The target was the 3-deoxy-D-manno-octulosonate 8-phosphate phosphatase KdsC from Leptospira, or possibly one domain of it.

Target sequence: MKKLLKRIFRIRFRNEDILKNLKLVIIDIDGVLTDGKLYYNESGEFFKIFDVKDGLGIKLLHQEATVAFLSGNPSEIIATRARALGIEHCYIGIENKKESLLSLMYQLKVSKDEVAYIGDDLNDLSVKQLVKLFVCPSDAHLLVKNKSDLILKSAGGNGAVREFADLVLEAKGKFHDYANGIAKSNV

Starting minibinder sequence: SFTPADLARQEETAIDLLEEVFSGRLTPEQAAARIAGFAKAVQRAALYTFRRLDERAYRIVARELGRI

Backbone model:
């Protein structure tokens, strides 16, 4: 029990300064913002299911850091979700995630030490060396979990992105400010 | 602010308090009272640990610390 408590406590405690200083958060879509299921017909993928809690989490996080979507999936549904959430940086149909991420980091003038990536499968591991914090949902691939700096309790498409957003906002000292602002606006 | 030595002591104390809560030797409310004066980073790490392992204790401690 105490050894497990130390491990969990120290993961969060050691990441306090990293979370506070994040400027860029990259979110993979399938298996992270979604549960990983794809809904196909003969014309291709025709819908995705997103969690509303992740949506609010992204909107709040985007006030404090740049949020970007990066997906190998070419589906325009992803771009539609990004627009609904006000996400400017949305890259779909990406064949090389490493090159795309490097280009974005250069464009935004952010260093590795200021970047987190949330991924769930083997194709996301190509970017691990480019980011300070590699994060995964609870239902990520076993090899991805083994290489992750932070494993979330929530599953993909079921609050994982919201959980991470809350961690970042808490570390930045912003979570309380947003809660107070929401309370005042509901008068 | 806290020195590095203060933070190390607070971390060790917080981990011990969590163990006492999970063993039933301490209530979540008593743990919250003990860490309320600790560095915010220590409080957040304690809350994270409760959230991962015991949602009920998390809700109690978070409320006592004014987080929810």
């Amino acid at each position: 029990m105490k050894k497990l408590l130390k491990r969990i406590f120290r993961i969060r405690f050691r990441n306090e300064d990293i979370l506070k200083n994040l400027k860029l958060v990259i979110i993979d879509i399938d298996g992270v913002l979604t549960d990983g299921k794809l809904y196909y017909n003969e014309s291709g993928e025709f819908f995705k299911i997103f969690d509303v809690k992740d949506g609010l989490g992204i909107k709040l996080l985007h006030q404090e850091a740049t949020v970007a979507f990066l997906s190998g999936n070419p589906s325009e549904i992803i771009a539609t979700r990004a627009r609904a959430l006000g996400i400017e940086h949305c890259y779909i149909g990406i064949e090389n995630k490493k090159e795309s991420l490097l280009s974005l980091m250069y464009q935004l003038k952010v260093s590795k030490d200021e970047v987190a990536y949330i991924g769930d499968d083997l194709n996301d591991l190509s970017v691990k060396q480019l980011v300070k914090l590699f994060v995964c949902p609870s239902d990520a691939h076993l090899l991805v979990k083994n290489k992750s700096d932070l494993i979330l309790k929530s599953a993909g498409g079921n609050g994982a992105v919201r959980e991470f957003a809350d961690l970042v906002l808490e570390a930045k000292g912003k979570f309380h400010d947003y809660a107070n602002g929401i309370a005042k606006s509901n008068v | 602010s806290f020195t590095p030595a203060d933070l190390a002591r607070q971390e060790e104390t917080a981990i011990d308090l969590l163990e006492e809560v999970f063993s039933g030797r301490l209530t979540p409310e008593q743990a919250a009272a003990r860490i309320a004066g600790f560095a915010k980073a220590v409080q957040r790490a304690a809350l994270y640990t409760f959230r991962r392992l015991d949602e009920r204790a998390y809700r109690i401690v978070a409320r006592e610390l004014g987080r929810i």

All structures and effects on binding described here were computed rather than measured, and the predictions may be mistaken.

The first design carried F22L, in helix 1 of the binder, and predicted binding was essentially unchanged. Leucine rested against target L5 as phenylalanine had, and binder E19 also came into contact with L5. The aromatic ring therefore seemed dispensable for this hydrophobic contact, but the mutation brought no advantage and was not kept.

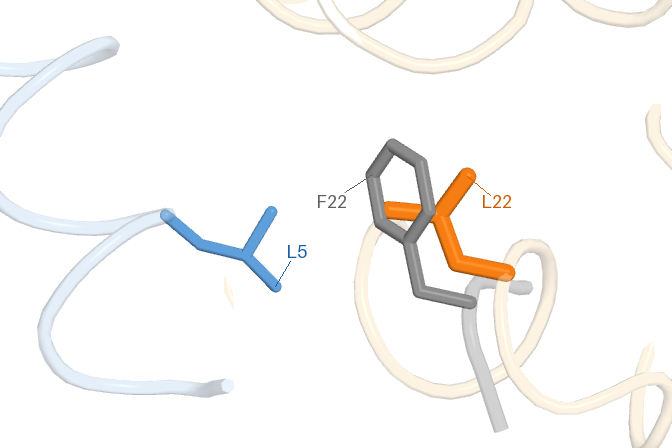
The F22L mutation beside target L5, with the old side chain in gray, the new one in orange and target residues in blue. Only one of the repeated predictions is pictured each time, with dashes for its possible hydrogen bonds; the text follows the consensus of the predictions, so the two can differ.

A41W, in helix 3, was predicted to weaken binding. Alanine had touched both F13 and E16 of the target, whereas tryptophan retained only E16. The rigid indole may have been unable to settle against F13, a loss that a new salt bridge between binder E55 and target K153 apparently did not offset. Alanine was retained.

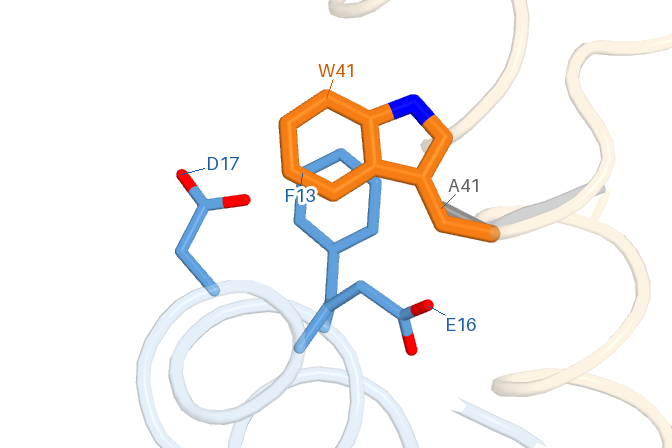
A41W with target residues F13, E16 and D17.

Predicted binding was also weaker with A45G, one turn further along helix 3. The alanine methyl group had been nestled among target F9, R12 and F13, and glycine hardly reached them. Binder R44 lost target A171 as well, although binder V42 and Y48 gained contacts with target F9 and I11, respectively. Removing the methyl probably left a gap and made the helix more flexible, and the mutation was discarded.

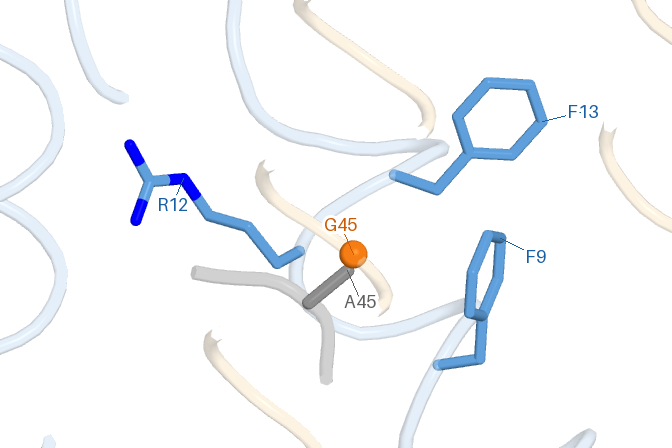
A45G with target residues F9, R12 and F13.

A45V, at the same position, was predicted to weaken binding greatly and was rejected. The binder could no longer be placed reliably on the target, so no new contacts could be assigned. Taken with the glycine result, this suggested that the space among target F9, R12 and F13 fitted a methyl group but not a branched side chain.

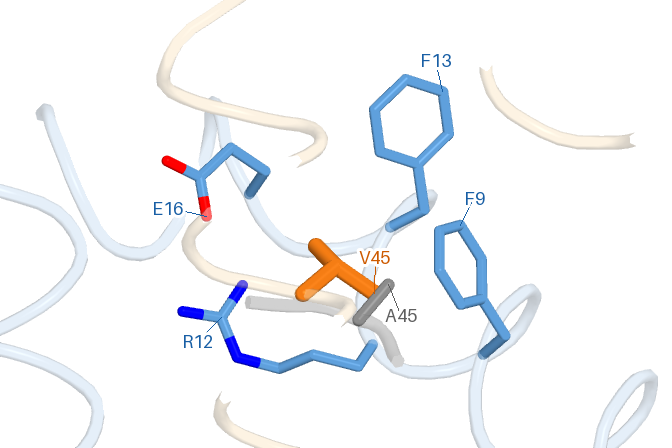
A45V with target residues F9, R12, F13 and E16.

With D16E+A45I, predicted binding was much weaker, and the bound arrangement was again uncertain. Binder D16, in helix 1, had formed a salt bridge with target K2, and glutamate preserved the charge needed for it. Isoleucine at 45 was the likelier cause, given the result with valine, but the two mutations were not separated. Neither was kept.

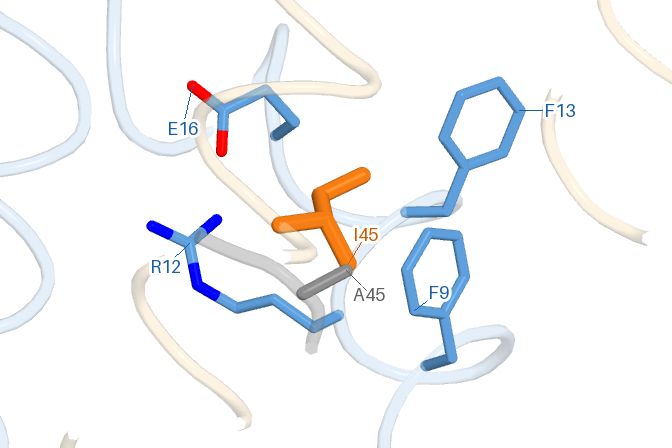
The A45I mutation of D16E+A45I, with target residues F9, R12, F13 and E16.

R44P+R67A was predicted to weaken binding severely. In helix 3, R44 had made a salt bridge with target E16 and lain against R12, E170 and A171. Proline only grazed target R12, and binder A41 lost its contact with E16. In the terminal loop, R67 had scarcely met target F175, while its replacement made a backbone hydrogen bond to H176. The lost contacts and proline's tendency to distort helices offered a plausible explanation, though a contribution from R67A could not be excluded. The pair was dropped.

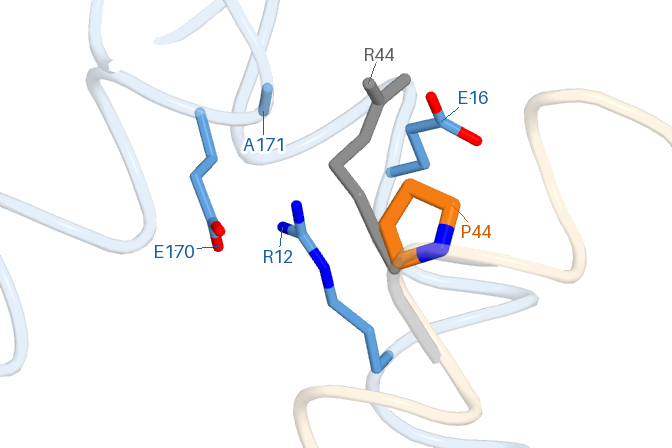
The R44P mutation of R44P+R67A, with target residues R12, E16, E170 and A171.

V42P, also in helix 3, left predicted binding about the same. Proline maintained valine's contact with target F13, while the contacts of helix 1 shifted. Binder L7 reached target F13, binder I15 met target R10, and binder E12 formed a salt bridge with that arginine, but I15 and D16 both lost target K2. These gains and losses may have cancelled, and the starting sequence remained the best design so far.

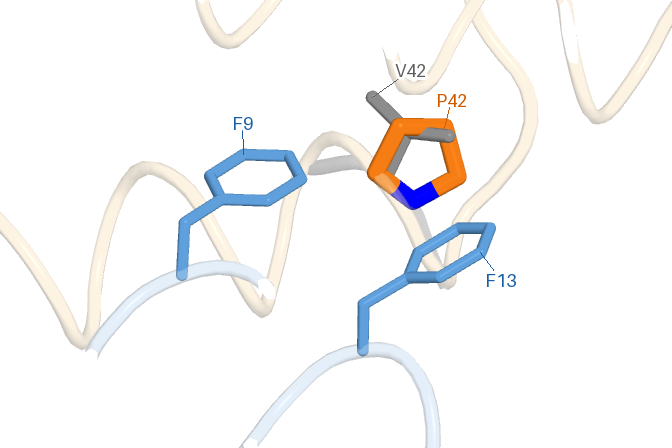
V42P with target residues F9 and F13.

Predicted binding was weaker for R44L+L53Y, both in helix 3. Leucine at 44 still touched target R12 and E170, but gave up A171 and the salt bridge with E16. Tyrosine at 53 extended the original contact with target I8 to L4 and L5. The missing polar interaction may have outweighed this broader hydrophobic contact, or the tyrosine may itself have fitted poorly. Neither mutation was carried forward.

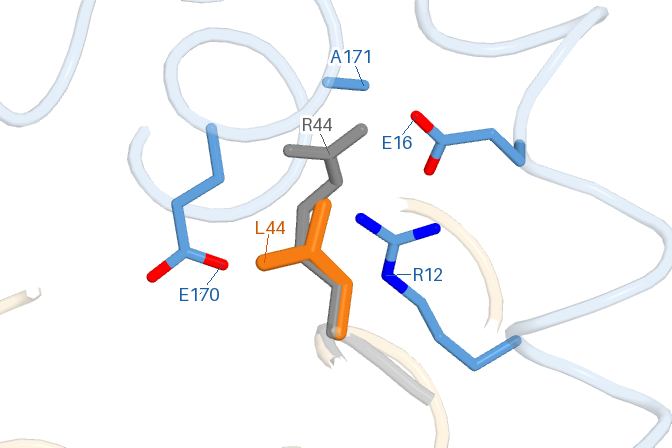
The R44L mutation of R44L+L53Y, with target residues R12, E16, E170 and A171.

L18A, in helix 1, was predicted to strengthen binding and gave a new best design so far. Leucine had only brushed target L5 and F9, and alanine only brushed L5, so direct contacts did not explain the gain. Elsewhere, binder E19 and L53 came against target L5, and binder V42 against F9. The smaller side chain may have let helices 1 and 3 settle more closely around these hydrophobic residues.

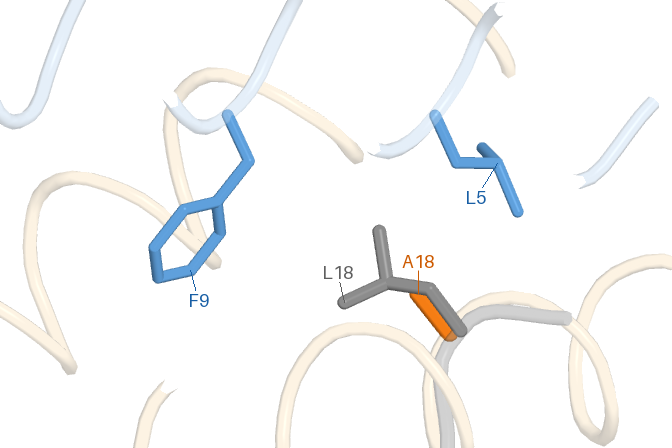
L18A with target residues L5 and F9.

When A41R+T49V was added in helix 3, predicted binding was stronger. Arginine kept alanine's contacts with target F13 and E16, and added a hydrogen bond to the F13 backbone and a salt bridge with D17. Unlike tryptophan, it offered a flexible chain and a positive charge suited to this acidic patch. Valine at 49 stayed against target I8 and exchanged threonine's hydrogen bond to the F9 backbone for nonpolar contact with that residue. Binder A14, E19 and R44 lost target F9, K2 and A171, respectively. Either mutation could have supplied the gain, and both joined L18A in the best design so far.

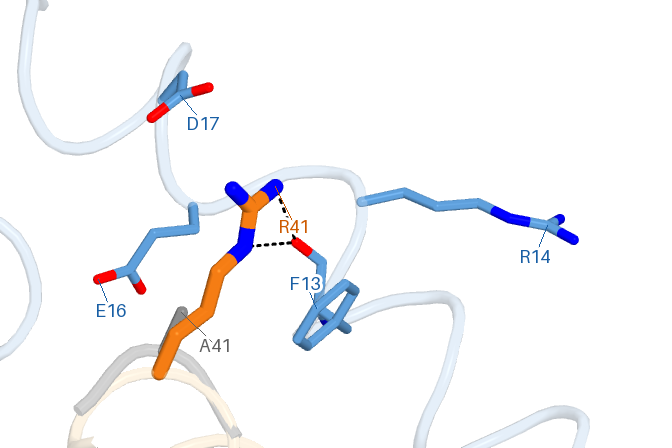
The A41R mutation of A41R+T49V, with target residues F13, R14, E16 and D17.

I68F, at the end of the terminal loop, made no appreciable difference to predicted binding and was not adopted. Isoleucine had leaned on target F175, whereas phenylalanine found no consistent partner. Binder R51 meanwhile gained a contact with target E163. The contact at the chain end thus appeared to contribute little.

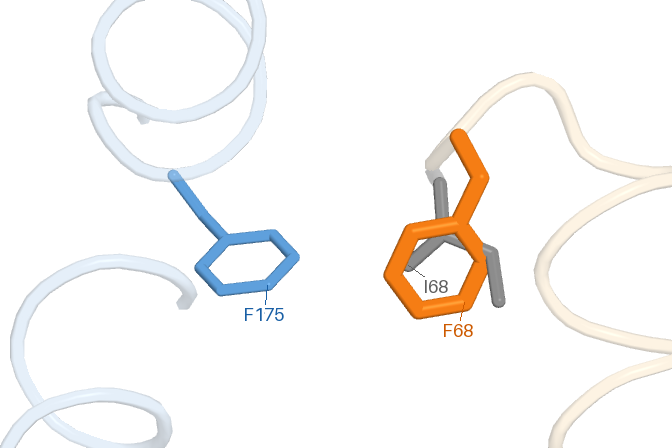
I68F with target residue F175.

I15Y+L53Y was predicted to weaken binding sharply and was set aside, with no dependable model of the complex. In helix 1, I15 had been surrounded by target K2, L5, K6 and F9, while L53 had touched I8. Tyrosine may have been too bulky for the enclosed position 15. However, L53Y had now appeared in two unfavorable pairs and never alone, so it remained equally open to suspicion.

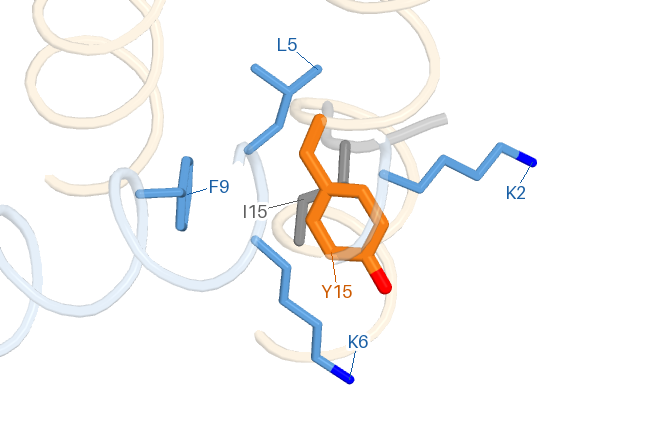
The I15Y mutation of I15Y+L53Y, with target residues K2, L5, K6 and F9.

Predicted binding became stronger with R44H, which was incorporated into the best design so far. Arginine had paired with target E16, but at the cost of placing its positive charge near target R12. Histidine preserved the contacts with R12 and E170 and formed hydrogen bonds to both R12 and E16. Being largely neutral, it probably relieved the repulsion while keeping a polar link to E16, which neither leucine nor proline had provided.

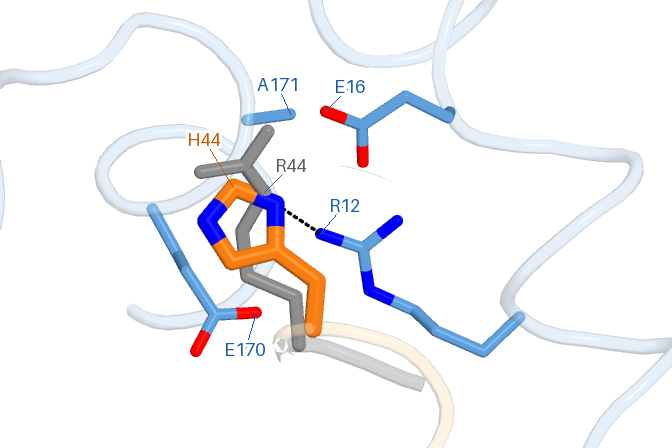
R44H with target residues R12, E16, E170 and A171.

The charge reversal R52E, in helix 3, left predicted binding roughly level. Arginine had touched target I8 and K153 and donated a hydrogen bond to the I151 backbone. Glutamate kept only I8 and lay near the similarly charged target E163. The contacts did not explain why this was tolerated, and arginine stayed in place.

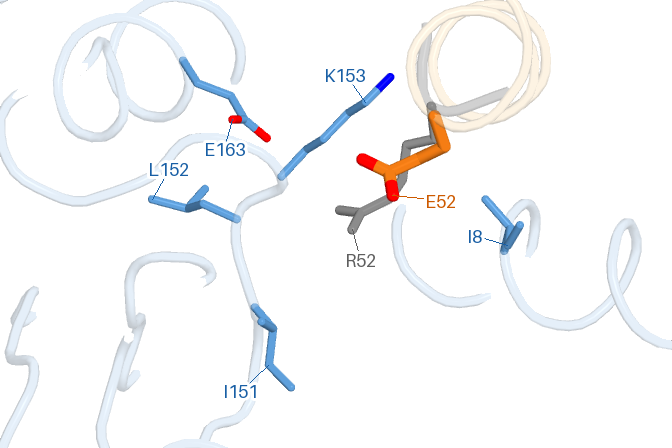
R52E with target residues I8, I151, L152, K153 and E163.

For V42G, predicted binding was far weaker, and the binder's position on the target became uncertain. Valine had been lying against target F9. Since proline had been tolerated here in the starting sequence, the position seemed to need some nonpolar bulk or backbone rigidity, neither of which glycine supplies. Valine was kept.

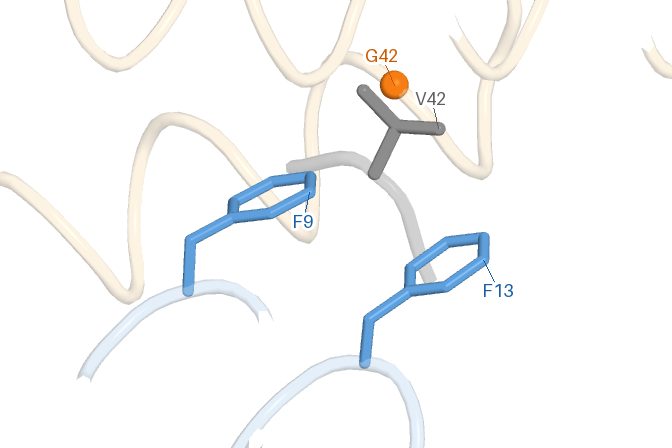
V42G with target residues F9 and F13.

L53E produced no clear change in predicted binding and was not retained. Glutamate maintained leucine's contact with target I8 and also reached L5, presumably through its methylene groups. Binder H44 gained closer contact with target E16, and binder Y48 met and hydrogen-bonded to target E163, while binder R51 lost a backbone hydrogen bond to target K153. Position 53 thus did not seem to require a fully hydrophobic side chain.

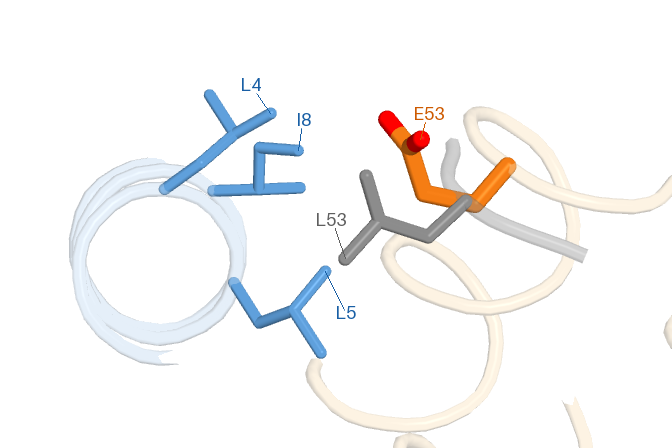
L53E with target residues L4, L5 and I8.

The best design overall was L18A+A41R+R44H+T49V. Its predicted binding was much stronger than that of the starting minibinder, and its interface was modelled with confidence.

Final sequence: SFTPADLARQEETAIDLAEEVFSGRLTPEQAAARIAGFAKRVQHAALYVFRRLDERAYRIVARELGRI

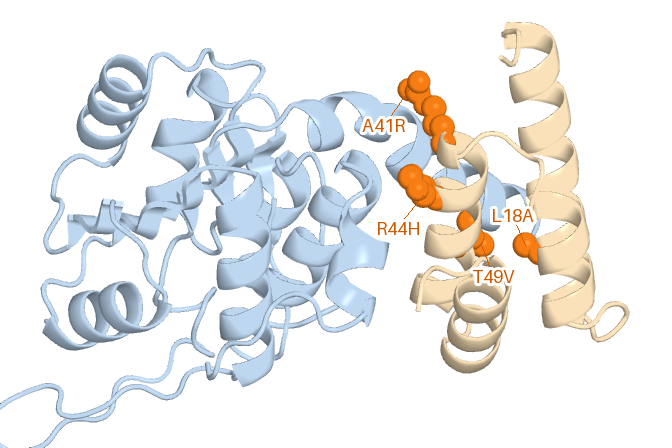
The whole final complex, with the target in pale blue, the binder in pale orange and the side chains that differ from the start as orange spheres.

Taken together, the predictions favored a binder whose helices 1 and 3 fitted closely around target L5, I8, F9 and F13, with binder I15, V42, A45, Y48 and V49 supplying much of the contact. Position 45 needed alanine, position 42 a compact nonpolar side chain, and position 18 did better with alanine than with leucine. Beside this hydrophobic patch, the predictions favored histidine at 44, linking target R12 and E16, and arginine at 41, reaching target D17, although the latter was tested only with valine at 49. Binder E11 and D16 added salt bridges to target R10 and K2, while positions 22, 52, 53 and 68 each tolerated a substitution. The predictions argued against glycine at 42 or 45, branched side chains at 45 and tryptophan at 41. Less certainly, because they appeared only in pairs, they also disfavored proline or leucine at 44 and tyrosine at 15 or 53.